# Minibinder mutations against a Mucilaginibacter 4'-phosphopantetheinyl transferase superfamily protein

Target sequence: MISAGNDIVSFAEINPVRTTQPAFYKKFLTDIEVSQYQKLPGKLISFEHYVWLLWSAKEASFKHLQRFHPPLVFSPLKFVVTVDRAQKVDTLLDPDDIQPDTEYICYGQIIAAGAELSFESFLCSEYVHTVICDSMAAGKSHQGVRRIADPSPQHQSEKVREFCLEKLSRVKFEGKFDFIKSEHGVPSISDVQSGLTYPVSFSHHGQFVAYSFKM

Starting binder: MSYDPSRGRGRWFQLFFELSGLDLDIDSPEFAALFEKFVAANPDEFAGDDNDADVDDDPGLIADFLDRYVA

The two are predicted to dock like this:
């Protein structure tokens, strides 16, 4: 069984002073996760961005695991993130795989609920977008980020679904797709013609909407 | 009150407990009353359907509320 999970954090929507206070971030980051920042190639990622990268990885992994374990509780200290490496993006080889505004990509692992997951985080000055990767096949994951004019909650939800459908039409030109939810509220893509379903994850924060799906 | 801890208000209730750092029992009426004040302080976040599992959490909202309540 395959799944999808993603999370986007708009840096415009966070409190940068509170983000760096131990009284705030220690509530969802372990001491090991905090100390690991010192081991990264410094200067590529600020500690503020690192805190929210870790948060986004925990959220993305929870959404991914939730499809397998609907009663799963999100206890952030039990989702342990390791960032393996970060790289600066100087050239994009395939725009559909990486957002054009991406400045850095971070790679890492999450241990939670008896599972080990891999993630990729795409960073620019405005946001971090984290997606859970299929460790067996990198080419099966599809993701995207879009800025929207009106960030109201209703508009965010509508716009991310429209955005995802645009991508789906490029992946399968003659396909007809709809979105469904499980009895536990977990979203999936339905191919109306075949009856097959595919995992999808939606996220929004501030002016940004994002998706990840496996097909 | 029935809370599903994996989605909607129940997910927020559980996260509010985890991130508040208060020395209160999750089952206490004092904690439930505090959470209802948090919900009332954030109507846009809680106006929607509680049946969505793909909702983004925001630890900053919890911290903002606690700063006002405890300060």
């Amino acid at each position: 069984m395959i799944s999808a999970g993603n999370d986007i954090v708009s840096f415009a929507e966070i409190n940068p002073v509170r983000t760096t206070q131990p009284a705030f971030y220690k509530k969802f980051l372990t001491d090991i996760e905090v100390s690991q920042y010192q081991k990264l190639p410094g200067k590529l990622i600020s500690f503020e961005h690192y805190v929210w990268l870790l948060w986004s990885a925990k959220e993305a992994s929870f959404k991914h695991l939730q499809r397998f374990h609907p009663p799963l509780v999100f206890s952030p200290l039990k989702f342990v993130v390791t960032v393996d490496r970060a790289q600066k993006v100087d050239t994009l080889l395939d725009p559909d795989d990486i957002q054009p505004d991406t400045e850095y990509i971070c790679y890492g692992q999450i241990i939670a609920a008896g599972a080990e997951l891999s993630f990729e985080s795409f960073l620019c000055s405005e946001y971090v977008h984290t997606v859970i990767c299929d460790s067996m096949a990198a080419g099966k994951s599809h993701q995207g980020v879009r800025r929207i004019a009106d960030p109201s909650p209703q508009h965010q939800s509508e716009k991310v679904r429209e955005f995802c459908l645009e991508k789906l039409s490029r992946v399968k030109f003659e396909g007809k797709f709809d979105f469904i939810k499980s009895e536990h509220g977990v979203p999936s893509i339905s191919d109306v013609q075949s009856g097959l379903t595919y995992p999808v994850s939606f996220s929004h924060h501030g002016q940004f909407v994002a998706y990840s799906f496996k097909m | 009150m029935s809370y599903d801890p994996s989605r909607g208000r129940g997910r927020w209730f559980q996260l509010f407990f985890e991130l508040s750092g208060l020395d209160l029992d999750i089952d206490s009426p004092e904690f439930a009353a505090l959470f209802e004040k948090f919900v009332a302080a954030n109507p846009d976040e809680f106006a929607g359907d509680d049946n969505d599992a793909d909702v983004d959490d925001d630890p900053g909202l919890i911290a903002d509320f606690l700063d006002r309540y405890v300060a």

All structures and effects described here were computed predictions, and none was measured.

## Mutant 1: A53H, P59F

Together, A53H and P59F were predicted to destabilize the complex severely. In the starting binder, loop residue A53 lay against target G185 and V186, while P59, in helix 3, nestled among target F24, F28, W52 and W55. The mutant could not be placed reliably, perhaps because a larger side chain crowded either site.

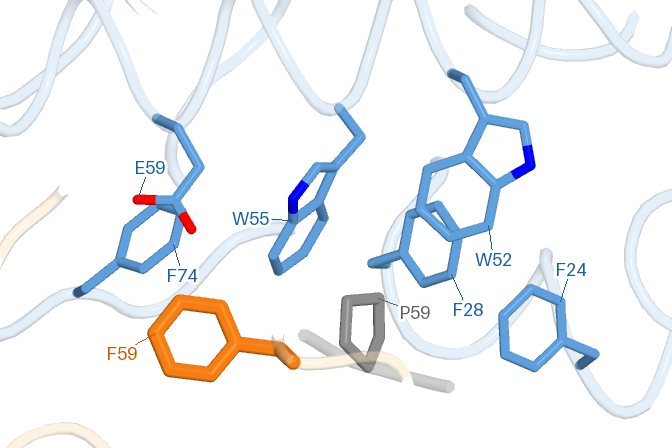
P59F overlaid on the earlier pose near target F24, F28, W52 and W55, with the old side chain gray, the new one orange and target residues blue. Here and below, any dashes link polar atoms that lie close in one sampled model; the text follows the consensus of the predictions, so the two can differ.

## Mutant 2: D57F, G60H, I62L

The combination of D57F, G60H and I62L was predicted to be neutral and was not kept. Binder F57 removed a negative charge beside target E59 and reached F62 and F74. H60 touched target I14, N15, R18, F24 and W52, where glycine had offered little, while position 62 still made no stable contact. Hydrogen bonds from binder S6 to target Q66 and P70 disappeared, possibly offsetting these gains.

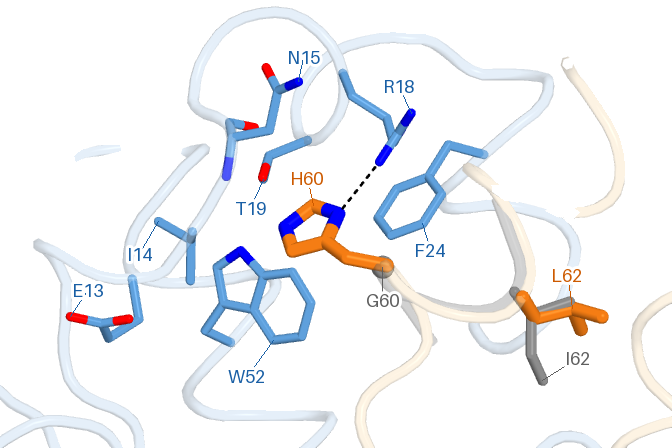
G60H and I62L, with target I14, N15, R18, F24 and W52.

## Mutant 3: A53V, P59F

Pairing A53V with P59F was predicted to be highly damaging, and the incumbent stayed. No dependable binding mode emerged. Mutant 1 shared P59F, casting suspicion on a bulky ring in the target's aromatic pocket, although both mutants also enlarged binder A53.

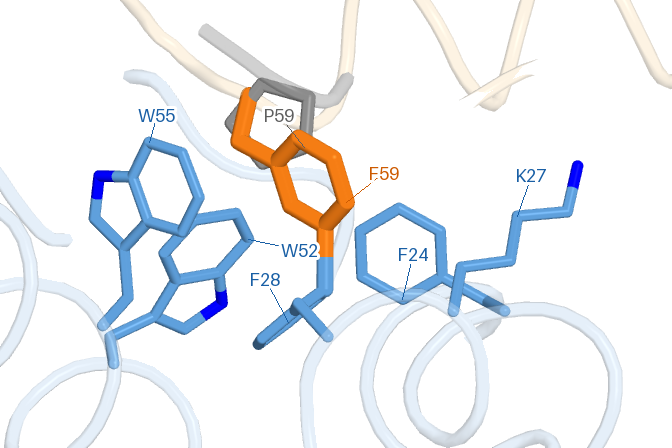
P59F, with target F24, F28, W52 and W55.

## Mutant 4: Q14M, D56S, P59V

Q14M, D56S and P59V were expected to hurt and were dropped. Binder M14 still touched target V73, and V59 met the same aromatic rings as proline. S56, however, lost the aspartate's salt bridge to target K63 and its hydrogen bonds to S203 and H204, a plausible source of the decline.

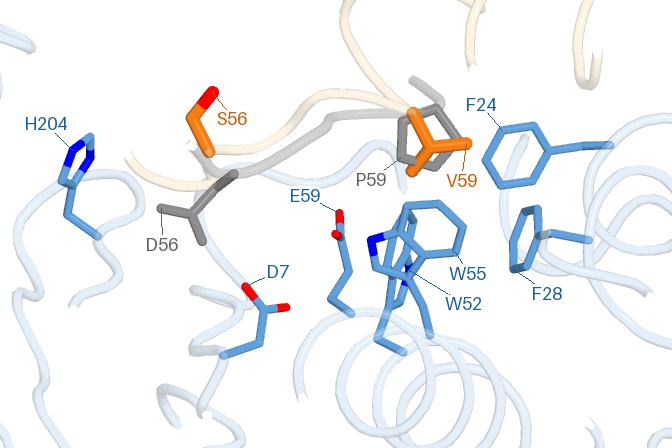
P59V and D56S, with target F24, W55, D7 and H204.

## Mutant 5: D52F, P59E

A large destabilization was predicted for D52F with P59E, so neither was retained. The binder's placement became uncertain. D52F removed the carboxylate that had paired with target K181, and P59E introduced a charge where proline had sat among nonpolar rings. Either could have been costly.

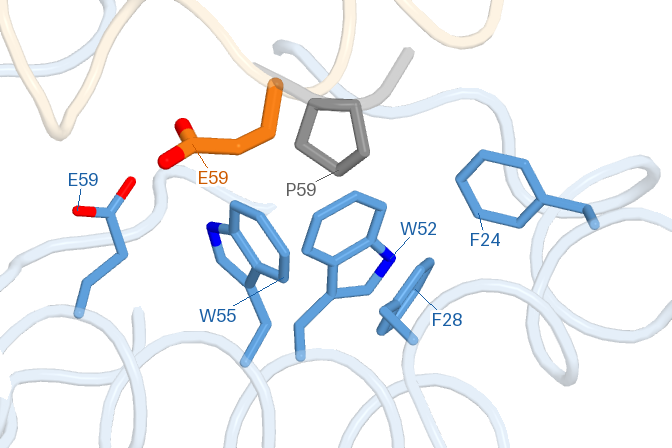
P59E overlaid on the earlier pose, with target F24, F28, W52 and W55.

## Mutant 6: G60H, A63Q

G60H and A63Q, both in helix 3, were predicted to stabilize the complex, and this mutant became the incumbent. Binder H60 filled the space glycine had left beside target I14, F24 and W52, and hydrogen-bonded to R18 and the N15 backbone. Q63 kept alanine's contacts with target R18 and F24 and added a hydrogen bond to K27. Since G60H had also appeared in the neutral mutant 2, its benefit may have depended on the accompanying mutations.

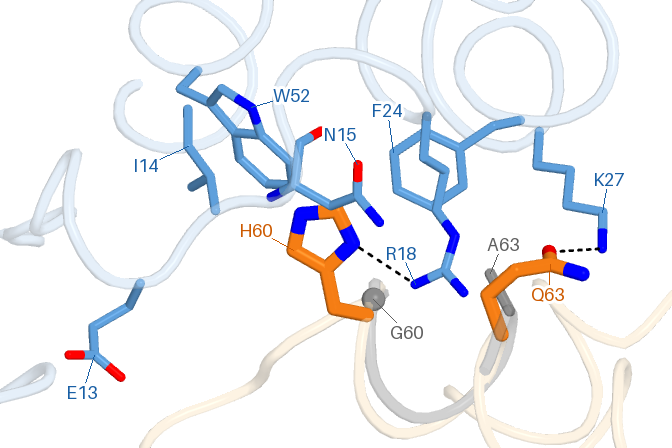
G60H and A63Q, with target I14, N15, R18, F24 and K27.

## Mutant 7: D4S, A53G, L66Y

The set D4S, A53G and L66Y was predicted to be strongly deleterious and was discarded. In the incumbent, binder D4 hydrogen-bonded to target H184, A53 rested on G185 and V186, and L66 only grazed K27. Glycine may have loosened the loop, but without a credible model of the complex the cause remained open.

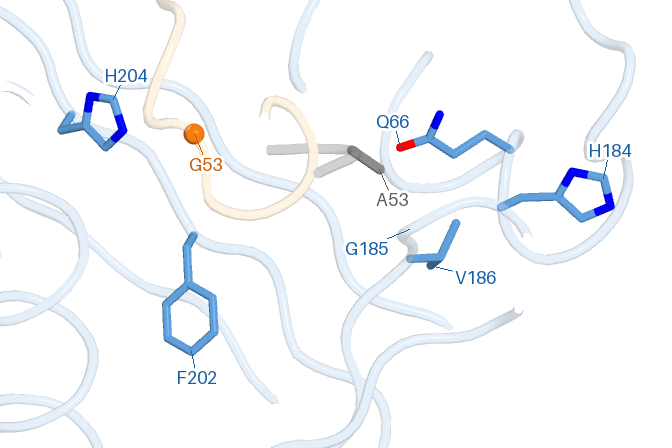
A53G overlaid on the earlier pose, with target H184, G185 and V186.

## Mutant 8: S6L, D52G, A53L

S6L, D52G and A53L were predicted to be harmful, leaving the incumbent in place. Binder L6 touched target P70 and H184 but lost the hydrogen bonds seen with serine, and G52 gave up only marginal contacts. L53 lay against target V186 and P187 without alanine's backbone hydrogen bond to G185. The added grease apparently failed to repay the lost polar contacts.

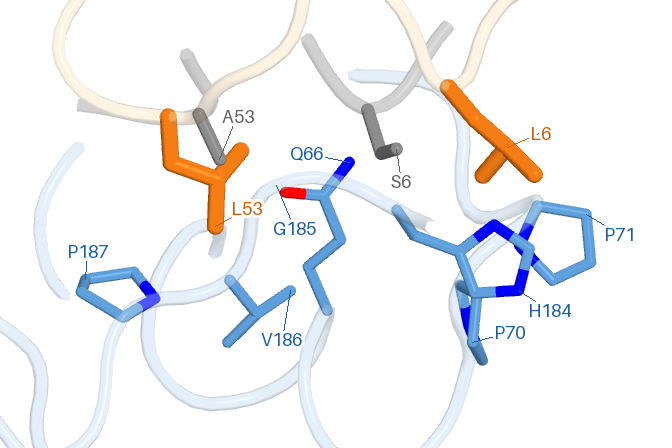
A53L and S6L, with target P70, H184, G185, V186 and P187.

## Mutant 9: D54M, D64E

Combining D54M with D64E was expected to hurt, and both were set aside. Binder E64 preserved the salt bridge to target R18. Loop residue D54 had paired with target R161 and touched F202, whereas methionine did neither, suggesting that this basic region preferred an acid.

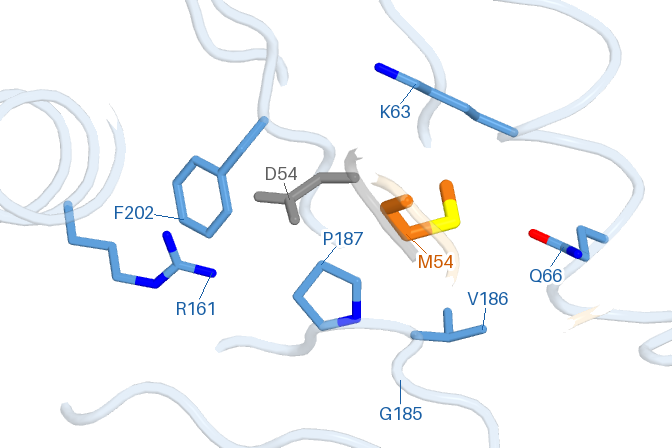
D54M, with target K63, R161 and F202.

## Mutant 10: D4N, H60Q

D4N with H60Q was predicted to be tolerated but did not displace the incumbent. Binder N4 lost the hydrogen bond to target H184. Q60 gave up histidine's bond to target R18, yet still covered I14, F24 and W52 and bonded to the E13 and N15 backbones. The site seemed to accept either sizeable polar residue.

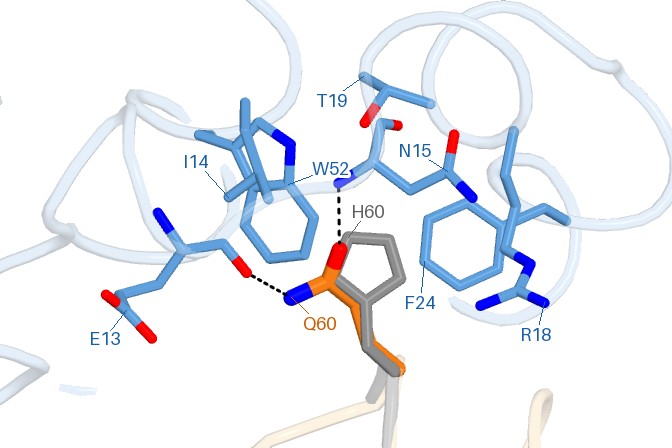
H60Q, with target E13, I14, N15, F24 and W52.

## Mutant 11: P5K, D56E, D67N

The mutations P5K, D56E and D67N were predicted to destabilize the complex and were not adopted. Binder position 5 traded target P71 for V73. E56 formed a salt bridge with target K63 but also approached the like-charged D7. N67 lost the salt bridge from helix 3 to target R18, which may have added to the cost.

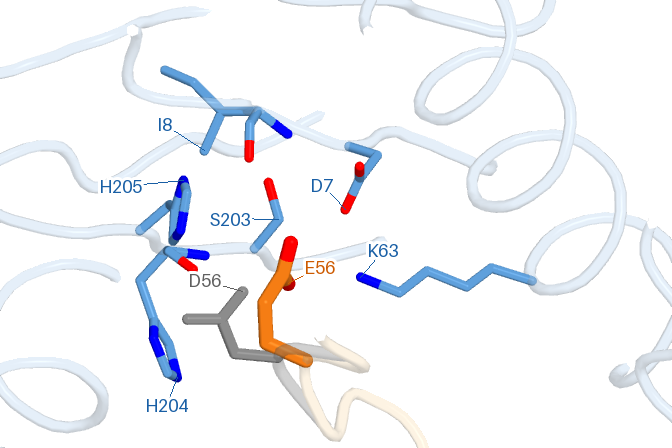
D56E, with target D7, K63 and H204.

## Mutant 12: R11M, L15E, L19F

R11M, L15E and L19F, all in helix 1, were predicted to be deleterious and went no further. Binder M11 gained target F74 but lost the salt bridge to E59. E15 abandoned leucine's contacts with target F74 and P76 and brought a negative charge near E59. These electrostatic changes probably outweighed the new contact between binder F19 and target F28.

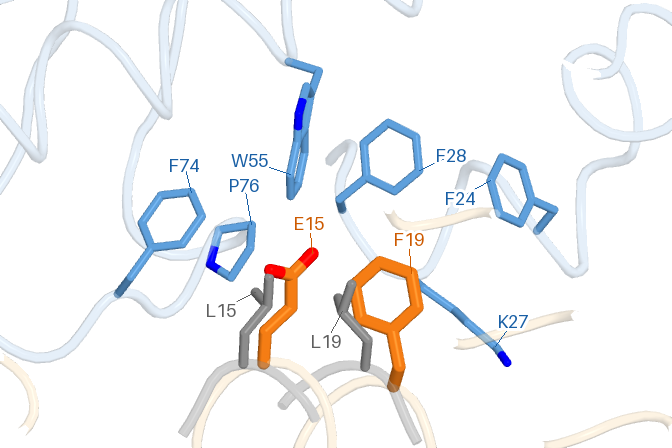
L19F and L15E, with target K27, F28, W55, F74 and P76.

## Mutant 13: S6N, D54W, P59V

S6N, D54W and P59V were expected to hurt badly, and the incumbent remained. The mutant had no well-defined position on the target. Mutant 4 had stayed docked with P59V, so a likelier culprit was the bulky tryptophan replacing the acid that had paired with target R161. Disturbing the bonds from binder S6 to target Q66 and H184 could also have contributed.

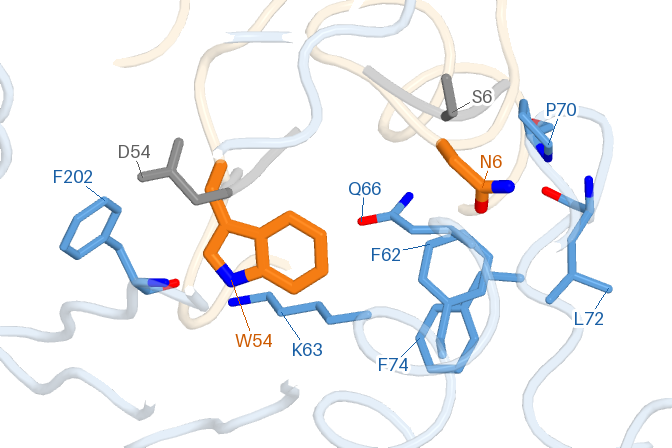
D54W and S6N overlaid on the earlier pose, with target K63, Q66, P70 and F202.

## Mutant 14: R11K, L15M, D54E

The conservative mutations R11K, L15M and D54E were predicted to be beneficial and gave a new incumbent. Binder K11 kept the salt bridge to target E59 and the contact with F62 while adding F74, and M15 matched leucine's contacts. The longer E54 paired with target K181 as well as R161 and reached P187. Extra reach with unchanged charge plausibly helped, although no mutation was tested alone.

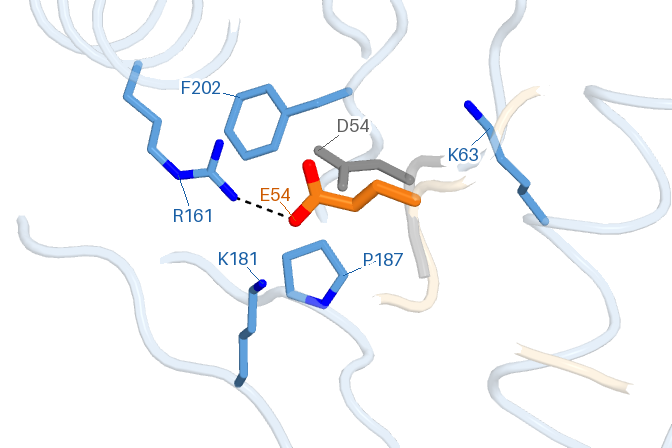
D54E, with target R161, K181, P187 and F202.

## Mutant 15: M15L, D57F

M15L and D57F were predicted to be advantageous and were carried forward. The restored binder L15 touched target F74 and P76 but no longer W55. F57 kept the backbone hydrogen bond to target E59, shed aspartate's repulsion with it, and lay against F62 and F74. This probably suited the aromatic surface, though the neutral mutant 2, which also carried D57F, suggested that context mattered.

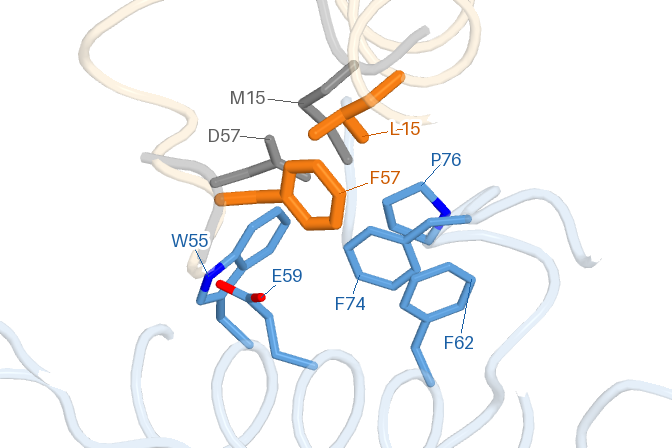
D57F and M15L, with target E59, F62, F74 and P76.

## Mutant 16: K11R, F57L

K11R with F57L was predicted to be harmful, and the incumbent held. Binder R11 still touched target F62 but lost the hydrogen bonds that lysine had by then formed with the P70 and L72 backbones. The smaller L57 retained target F74 but no longer nestled against E59 or F62. Either loss could have explained the decline.

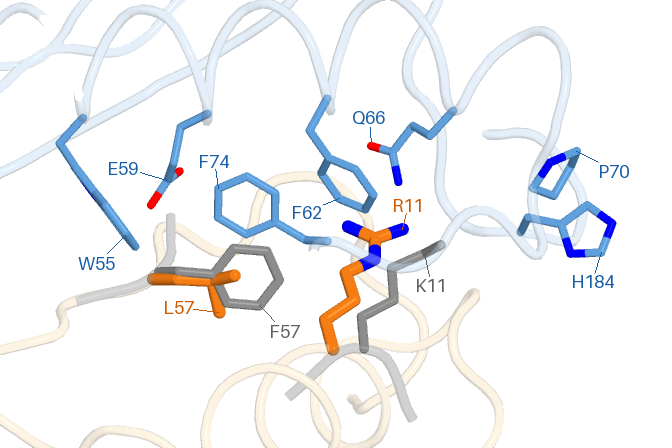
F57L and K11R, with target E59, F62, P70 and F74.

## The final design and the target's preferences

Mutant 15 was the best design. It carried R11K, D54E, D57F, G60H and A63Q, and its modelled complex was confident and predicted to be far more stable than the starting one.

Final binder: MSYDPSRGRGKWFQLFFELSGLDLDIDSPEFAALFEKFVAANPDEFAGDDNDAEVDFDPHLIQDFLDRYVA

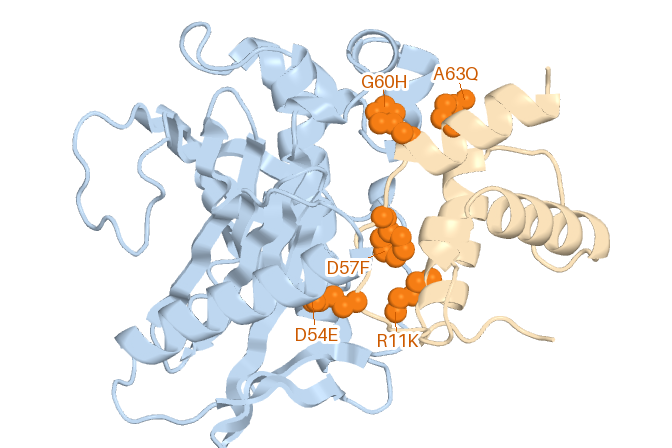
The whole final complex, with the target pale blue, the binder pale orange and side chains that differ from the start as orange spheres.

Mutations always came in groups, so preferences at single positions were inferences. On the target's aromatic surface, the predictions favored compact, nonpolar binder P59 among target F24, F28, W52 and W55, a phenylalanine at 57 against F62 and F74, and leucine or methionine at 15 against F74 and P76. Nearby, they favored histidine or glutamine at binder position 60 and glutamine at 63, both combining surface contact with hydrogen bonds, and lysine at 11 near target F62 and the P70 and L72 backbones.

Opposite the target's basic residues, the predictions favored binder acids: D52 by K181, E54 near K63, R161 and K181, D56 by K63, and D64 and D67 by R18. They also favored keeping the small binder A53 beside the target's H184 and G185.

The predictions disfavored mutants that replaced binder A53 or P59, removed the charge at 54, 56 or 67, or placed an acid at 15 near target E59.